Designing a small helical binder for dystrophin

The target is a sequence from the dystrophin of the huchen, Hucho hucho, and may represent just one domain. Dystrophin helps link the cytoskeleton of muscle cells to their membrane.

Target sequence: MHGKVEAVRVLGQGLMGTRGEHCQAQLGPKLEKLKQRFDSIAQRITAGQAAASEVEVEQFHSEAKIWLDLLEEEEKQGENLKEEDFTGQDGNCEEGAVQELLLKGQKLQRRVPDLDKKEQIRIKHNQLHTKYNTVMDLRGARRRKALAIAPQWYQYRRKTDDLLQWLDDIERSVAELPDPAEEQRVKVKPCLFLSLYLSLPLYLTLI

The starting binder, 81 residues long: MSKSRSKRIFKKVIKVLLNGKNVSKTLLAPLIYIVKRNKNKKDAKIALKVLKYKLKKARSKSEKKNIKKAIKEVEKILKSI

The two are predicted to dock like this:
């Protein structure tokens, strides 16, 4: 767009270099109107970009503050966290959100012309970046510790899931009893019930 | 204790969501995170109510899609509590 406007401007200036008074009288005002229209459009674009930037800056500070508070809380409770390390990469979509916010902070620093606002964005961005890295290091340490016990955790979870499935199957069988004759067929061997009863203490001791 | 501060942060996120005309994608992630961290059925249920309310008020397909995804994530967390 600027290239086409500049080309028209240069052409118009060349035409004004001719000595035709009638041509100069008509062309000068048209160039001035063209310039005024271009300046008006550019000013509206700049004002719209400035207003959008102010909204984005406010959103950045608000979200960065929320994340700083959340990450500080996780840092303080880091040793008390349990189990989430096995949800691993699937459970880390919120980490992508912090990375997106950090990138937004970098982009806002380049776009915002006010030096005071730019500095405040930089300070908040650096605070968030530092806190995020600290928390990521803590999560990494917990993940490595959890992975060291992953075989035991996997076996425990598998056994628990098997028990839950077995209980669901029994509950379904009991709920589907339509008459006494079929009730006798579904009355499960007492050894299955005893097997569950005897295995529960073993599962609890593995914890 | 950090339990009180975590509750204040949750209330702040909820207040920001309710006060906004449009639900931004960038506010849904903090909500999901704190619901997951608090492991509190009441908080998860409050979050679902707010998300379902904002879903009814959503004006764009993109906003509706993001809110529905967040609802599914919070429902998953609630079942795990």
């Amino acid at each position: 767009m600027h290239g086409k406007v500049e080309a028209v401007r240069v052409l118009g200036q060349g035409l004004m270099g001719t000595r035709g008074e009638h041509c100069q009288a008509q062309l000068g005002p048209k160039l001035e109107k063209l310039k005024q229209r271009f300046d008006s459009i550019a000013q509206r674009i700049t004002a719209g970009q400035a207003a959008a930037s102010e909204v984005e800056v406010e959103q950045f500070h608000s979200e960065a503050k929320i994340w700083l508070d959340l990450l500080e809380e996780e840092e303080k409770q880091g040793e008390n966290l349990k189990e989430e390390d096995f949800t691993g990469q699937d459970g880390n979509c919120e980490e992508g959100a912090v990375q997106e916010l950090l990138l937004k902070g970098q982009k806002l620093q380049r776009r915002v012309p006010d030096l005071d606002k730019k500095e405040q964005i930089r300070i908040k961005h650096n605070q968030l970046h530092t806190k995020y890295n600290t928390v990521m290091d803590l999560r990494g340490a917990r993940r490595r510790k959890a992975l060291a016990i992953a075989p035991q955790w996997y076996q425990y979870r598998r056994k628990t899931d098997d028990l839950l499935q077995w209980l669901d199957d029994i509950e379904r069988s009991v709920a589907e009893l339509p008459d006494p004759a079929e009730e006798q067929r579904v009355k499960v061997k007492p050894c299955l019930f005893l097997s569950l009863y005897l295995s529960l203490p073993l599962y609890l001791t593995l914890i | 204790m950090s339990k009180s501060r975590s509750k204040r942060i949750f209330k702040k996120v909820i207040k920001v969501l309710l006060n906004g005309k449009n639900v931004s994608k960038t506010l849904l992630a903090p909500l999901i995170y704190i619901v997951k961290r608090n492991k509190n059925k009441k908080d998860a249920k409050i979050a679902l109510k707010v998300l379902k309310y904002k879903l009814k008020k959503a004006r764009s397909k993109s906003e509706k899609k993001n809110i529905k995804k967040a609802i599914k994530e919070v429902e998953k967390i609630l079942k795990s509590i």

The site is mostly helical, with a hydrophobic patch of target residues I66, W67 and L70 bordered by the acidic E63, D69, E72, E73, E74 and E94. The lysine-rich binder meets it mainly through helices 1 and 2. All structures and binding effects here come from computation, and none has been measured at the bench. Each trial mutates the template, meaning the best design so far.

Trial 1. Q: Binder R37, on helix 2, rests against target E74 and hydrogen bonds to Q77. What happens to affinity when R37L is introduced? A: Predicted affinity falls. Leucine settles against target E73 and F86 but cannot make the hydrogen bond. This acidic edge probably suits a long, positive side chain better than a greasy one. The starting design remains the template.

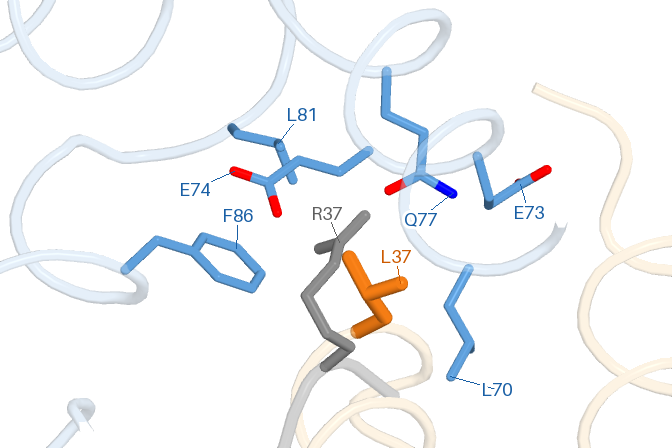
R37L near target E73, E74, Q77 and F86, with the old side chain in gray, the new one in orange and target residues in blue. The close-ups each come from a single predicted structure, whose polar contacts are dashed; only those that persist from model to model count as bonds in the text.

Trial 2. Q: Consider Y33A+I34A+E75K. On binder helix 2, Y33 lies against target W67, L70 and E94 and hydrogen bonds to E74, while I34 touches target L70. Binder E75, on helix 4, has no lasting contact. Does the combination raise, lower or preserve binding? A: It lowers predicted binding sharply and is discarded. No reliable bound structure emerges. Shrinking neighboring side chains over the hydrophobic patch could be responsible, though the mutations are not separated here.

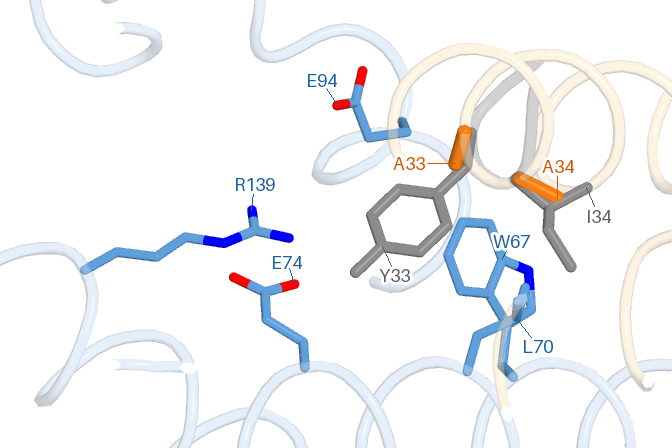
Y33A+I34A laid onto the template's pose, beside target W67, L70, E74 and E94.

Trial 3. Q: Binder A29, on helix 2, only grazes target W67 and A97. Does the A29L variant lose or gain affinity relative to the template? A: It is predicted to lose affinity, so alanine stays. Leucine sits against target A97, but the salt bridges from binder R5 to target D69 and from binder K36 to target E94 disappear. The added bulk may shift how the binder is seated.

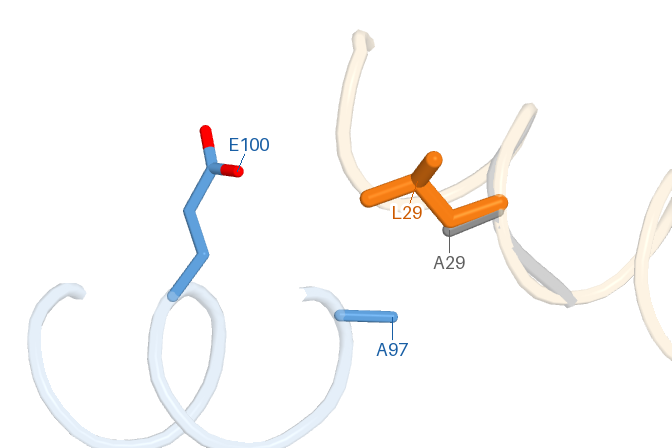
A29L beside target A97 and E100, with the old binder laid onto the new pose.

Trial 4. Q: Binder R5, on helix 1, forms salt bridges with target D69 and E72 and leans on E73, close to the positive K76. Is the R5D variant a tighter or a looser binder than the template? A: Looser, in the prediction. Aspartate only brushes target E73 and K76, and binder K36 and R37 lose their respective links to target E94 and Q77. A short, negative side chain seems poorly matched to this cluster of acids. R5 is retained.

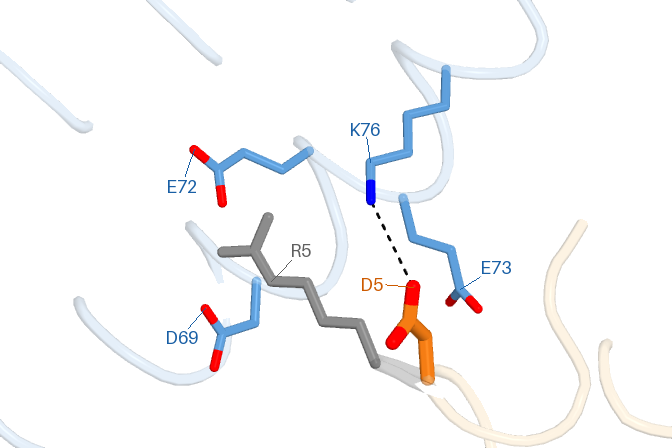
R5D among target D69, E72, E73 and K76.

Trial 5. Q: Suppose R37G were introduced, removing the binder side chain that meets target E74 and Q77. What would happen to binding? A: It would be expected to weaken, and the template is unchanged. Glycine makes no persistent contact, and binder K36 loses its salt bridge to target E94. Together with the leucine result, this suggests that arginine's reach and polar tip are useful here. Glycine may also loosen the helix.

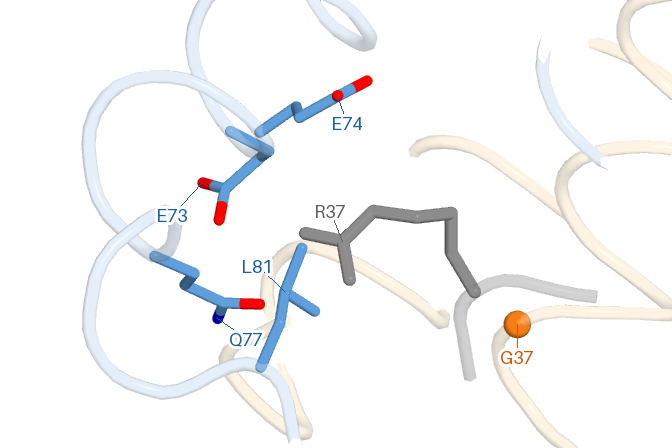
R37G near target E73, E74, Q77 and L81.

Trial 6. Q: Binder Y33 spans target W67, L70 and E94 and hydrogen bonds to E74. What happens to affinity with Y33A alone? A: Computed affinity falls, so the template keeps tyrosine. Alanine touches only target E94. Binder K12 and V16 gain contact with target I66, but binder R5 and K36 lose their salt bridges. In this template, the ring appears to support a position that lets those charges pair.

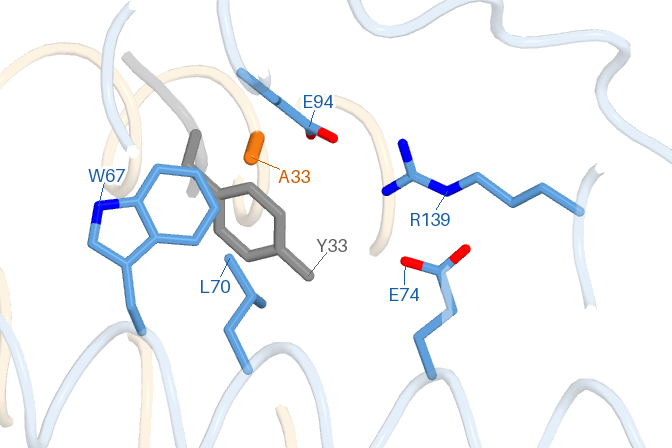
Y33A with target W67, L70, E74, E94 and R139.

Trial 7. Q: Consider K3H+T26N+R37D. Binder K3, on helix 1, has no regular partner. On helix 2, T26 touches and hydrogen bonds to target E63, and R37 meets target E74 and Q77. Is binding raised, lowered or preserved? A: Modelled binding is greatly lowered, and the set is dropped. The binder cannot be placed with confidence. Aspartate beside target E74 plausibly causes repulsion, but the other mutations may contribute.

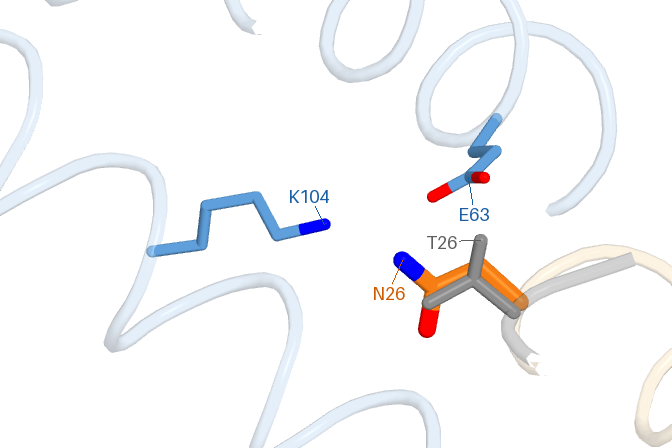
T26N laid onto the template's pose, near target E63 and K104.

Trial 8. Q: Binder K36, on helix 2, forms a salt bridge with target E94. Does K36E lose or gain affinity? A: It loses a great deal of predicted affinity and is not kept. Glutamate merely skims target G91 and C93. Other variants lose the same salt bridge at less cost, so the extra penalty probably comes from bringing a negative charge toward an acidic surface.

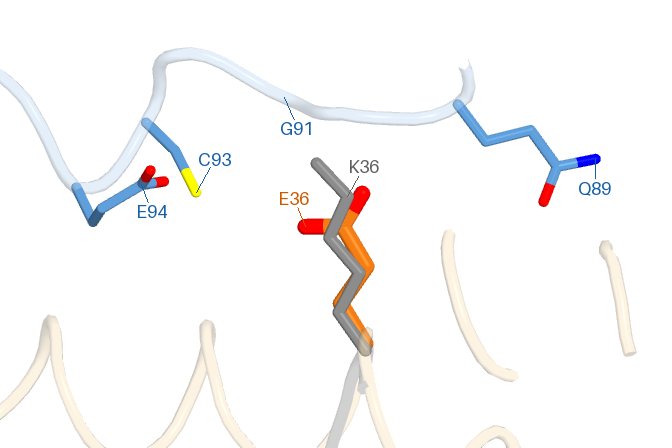
K36E near target Q89, G91, C93 and E94.

Trial 9. Q: Binder S2, in the loop before helix 1, hydrogen bonds to target E73 and Q77. Relative to the template, is S2W tighter or looser? A: Looser, as computed, so serine stays. Tryptophan lies against target Q77 without those hydrogen bonds. Binder R5 also loses its salt bridges, and binder R37 its contact with target E74. The large ring may push this end of the interface out of alignment.

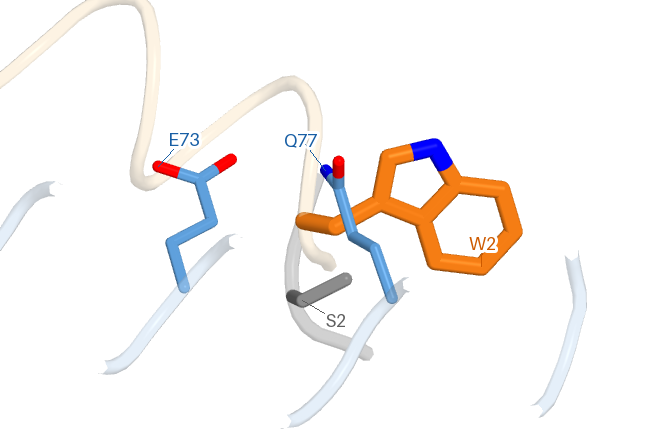
S2W beside target E73 and Q77.

Trial 10. Q: Suppose K12R+P30A+K76R were introduced. Binder K12, on helix 1, grazes target K65, while P30, on helix 2, rests on target I66 and W67. The binder's K76, on helix 4, has no stable contact. What would happen to binding? A: It is predicted to improve greatly, and this variant becomes the template. R12 brushes target K65 and I66, A30 keeps contact with target W67, and R76 remains unengaged. Binder T26 gains a backbone hydrogen bond to target W67 and touches A97. Proline disrupts helical hydrogen bonding, so replacing it may let helix 2 seat better, but no single mutation can be credited.

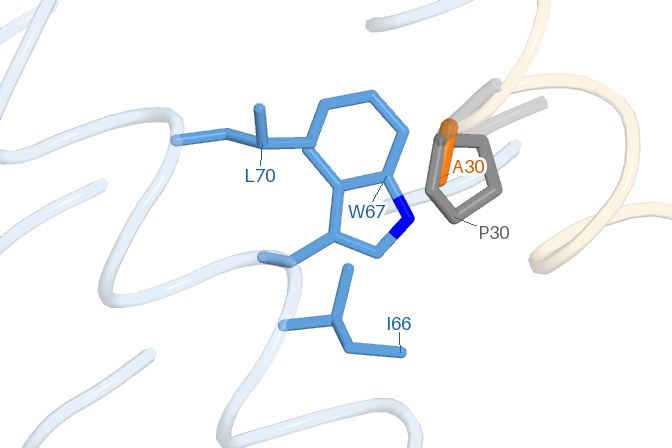
P30A beside target I66, W67 and L70.

Trial 11. Q: In the new template, binder Y33 still contacts target W67, L70, E74 and E94. What happens to affinity when Y33A is introduced here? A: Predicted affinity rises, and the mutation joins the template. Alanine again touches only target E94, but now binder R37 lies against target L70 and forms a salt bridge with E74, while binder T26 reaches target E100. Arginine seems to take over space the ring vacates. The contrast with trial 6 shows that a mutation's effect can depend on the rest of the sequence.

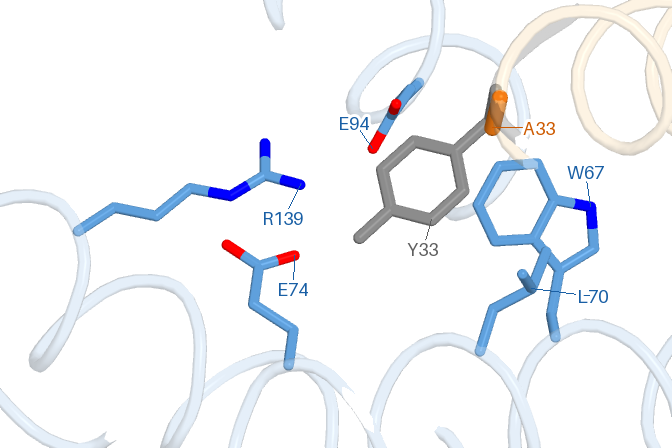
Y33A among target W67, L70, E74, E94 and R139.

Trial 12. Q: Consider V13L+T26V+K36S. Binder V13, on helix 1, rests on target I66. Binder T26 hydrogen bonds to target E63, has a backbone hydrogen bond with W67, and touches A97 and E100. Binder K36 now only grazes target D90. Does the set raise, lower or preserve binding? A: It lowers predicted binding steeply, and the template stands. The modelled complex is too uncertain to read. Valine lacks threonine's hydroxyl, which could cost the bond to target E63, although the larger leucine or the lost charge could also matter.

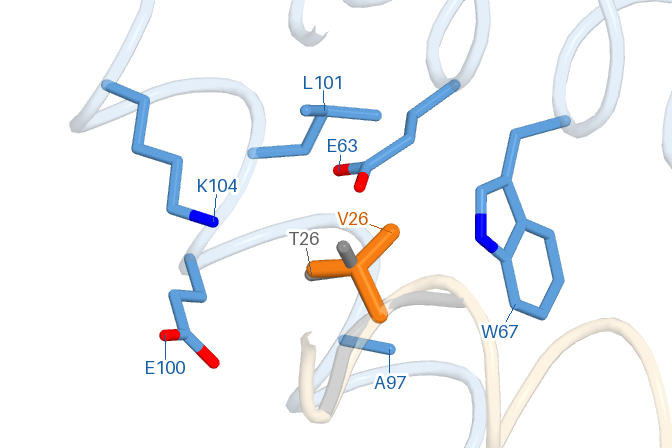
T26V laid onto the template's pose, near target E63, W67, A97 and E100.

Trial 13. Q: Binder V13, A30 and A33 sit against target I66, W67 and E94, respectively. Does V13A+A30I+A33I lose or gain affinity? A: It loses heavily in the prediction and is set aside. A13 scarcely reaches target I66, while I30 contacts target E63, I66 and W67, and I33 contacts target W67 and E94. However, binder T26 loses its backbone hydrogen bond to target W67, and binder R37 loses its hold on target L70. The isoleucines may prop helix 2 away as the alanine weakens helix 1 packing, but these effects cannot be untangled.

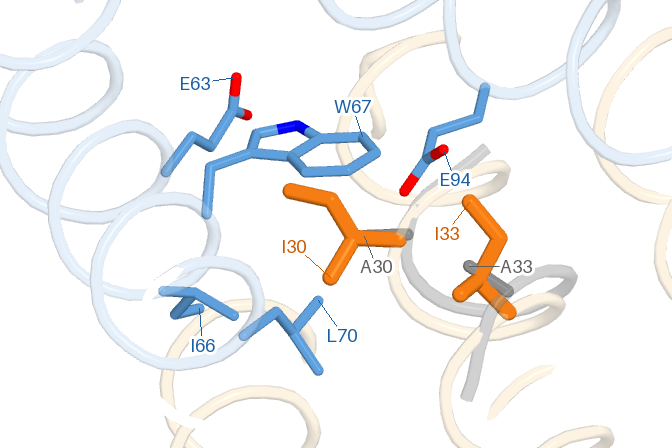
A30I+A33I with target E63, I66, W67, L70 and E94.

Trial 14. Q: In the current template, binder R12 lies on target I66 and forms a salt bridge with D69, near the positive K65. On helix 2, L27 brushes target E63 and I66, and K36 brushes target D90. Is R12E+L27F+K36E tighter or looser? A: Far looser, by prediction, so none of it is carried forward. No dependable binding geometry is found. Charge repulsion is a likely cause, in line with K36E alone in trial 8, while the phenylalanine's role is unknown.

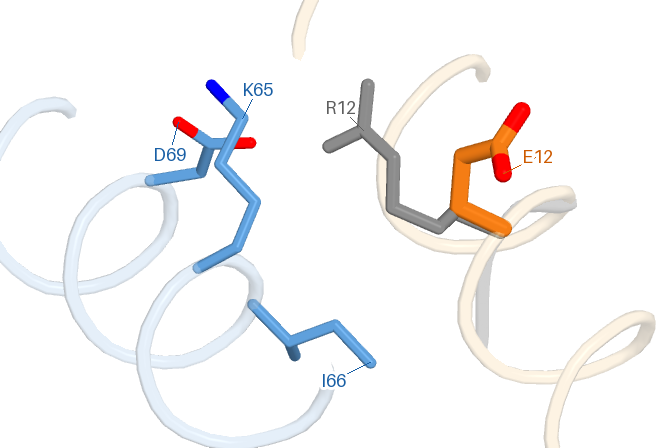
R12E laid onto the template's pose, beside target K65, I66 and D69.

Trial 15. Q: Binder K25, on helix 2, makes only glancing contact with target E100. Suppose K25Y were introduced. What would happen to binding? A: Little change is expected, and the template keeps lysine. Tyrosine hydrogen bonds to the backbone of target C93 and rests against A97. The contacts do not explain why this brings no clear benefit.

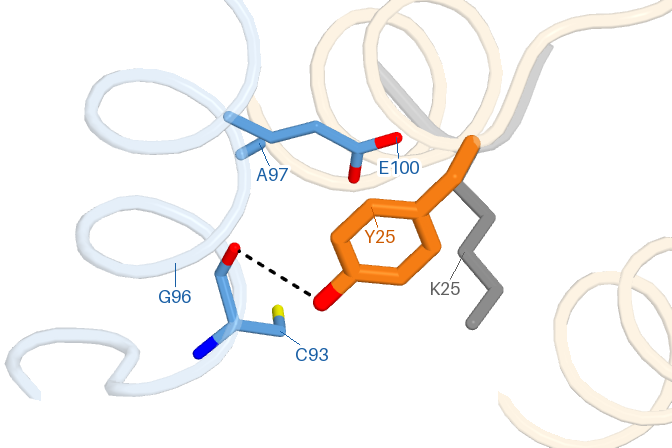
K25Y near target C93, G96, A97 and E100.

Trial 16. Q: Binder K36 lightly touches target D90. What happens to affinity when K36R is introduced? A: Predicted affinity holds about steady, and the template is unchanged. Arginine hydrogen bonds to target Q89 and forms a salt bridge with E94. Given the K36E result, avoiding a negative charge here seems to matter more than making that particular pair.

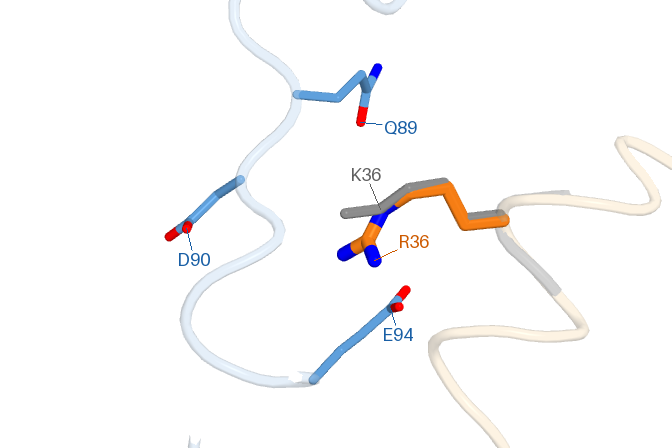
K36R beside target Q89, D90 and E94.

The best design overall comes from trial 11. It carries K12R+P30A+Y33A+K76R, has a confidently modelled interface, and is predicted to bind far better than the starting binder.

Final sequence: MSKSRSKRIFKRVIKVLLNGKNVSKTLLAALIAIVKRNKNKKDAKIALKVLKYKLKKARSKSEKKNIKKAIKEVERILKSI

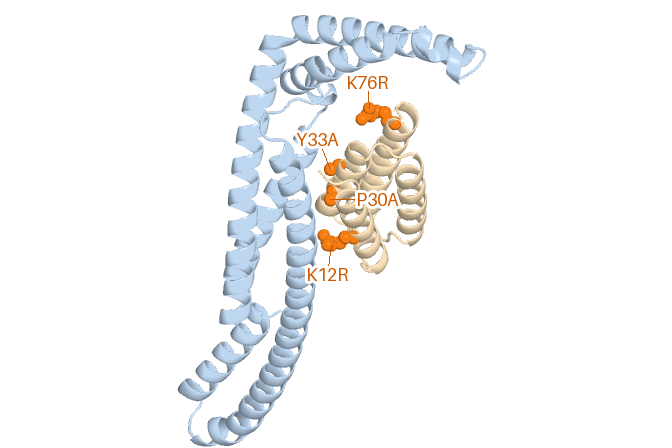
The whole final complex, with the target in pale blue, the binder in pale orange and the side chains that differ from the start as orange spheres.

The predictions favor a binder that covers the hydrophobic patch with modest side chains and surrounds it with positive ones. In the final model, binder I9 and I34 cover target L70, V13 and V16 cover target I66, and A30 meets target W67. Around them, binder R5 pairs with target D69, E72 and E73, R12 with target D69, R37 with target E74 and E94, and K39 with target E84. The small hydroxyl-bearing binder residues S24 and T26 hydrogen bond to target E63.

Single mutations support arginine at binder positions 5 and 37, lysine or arginine at 36, and small residues at 2 and 29, while position 25 accepts lysine or tyrosine. The case for V13, T26, A30 and I34 is less direct, since they change only in combinations. Alanine at 33 is favored only once K12R+P30A+K76R is present. Above all, the predictions argue against acidic residues facing this site, and against added bulk that gains a local contact at the expense of salt bridges and hydrogen bonds elsewhere.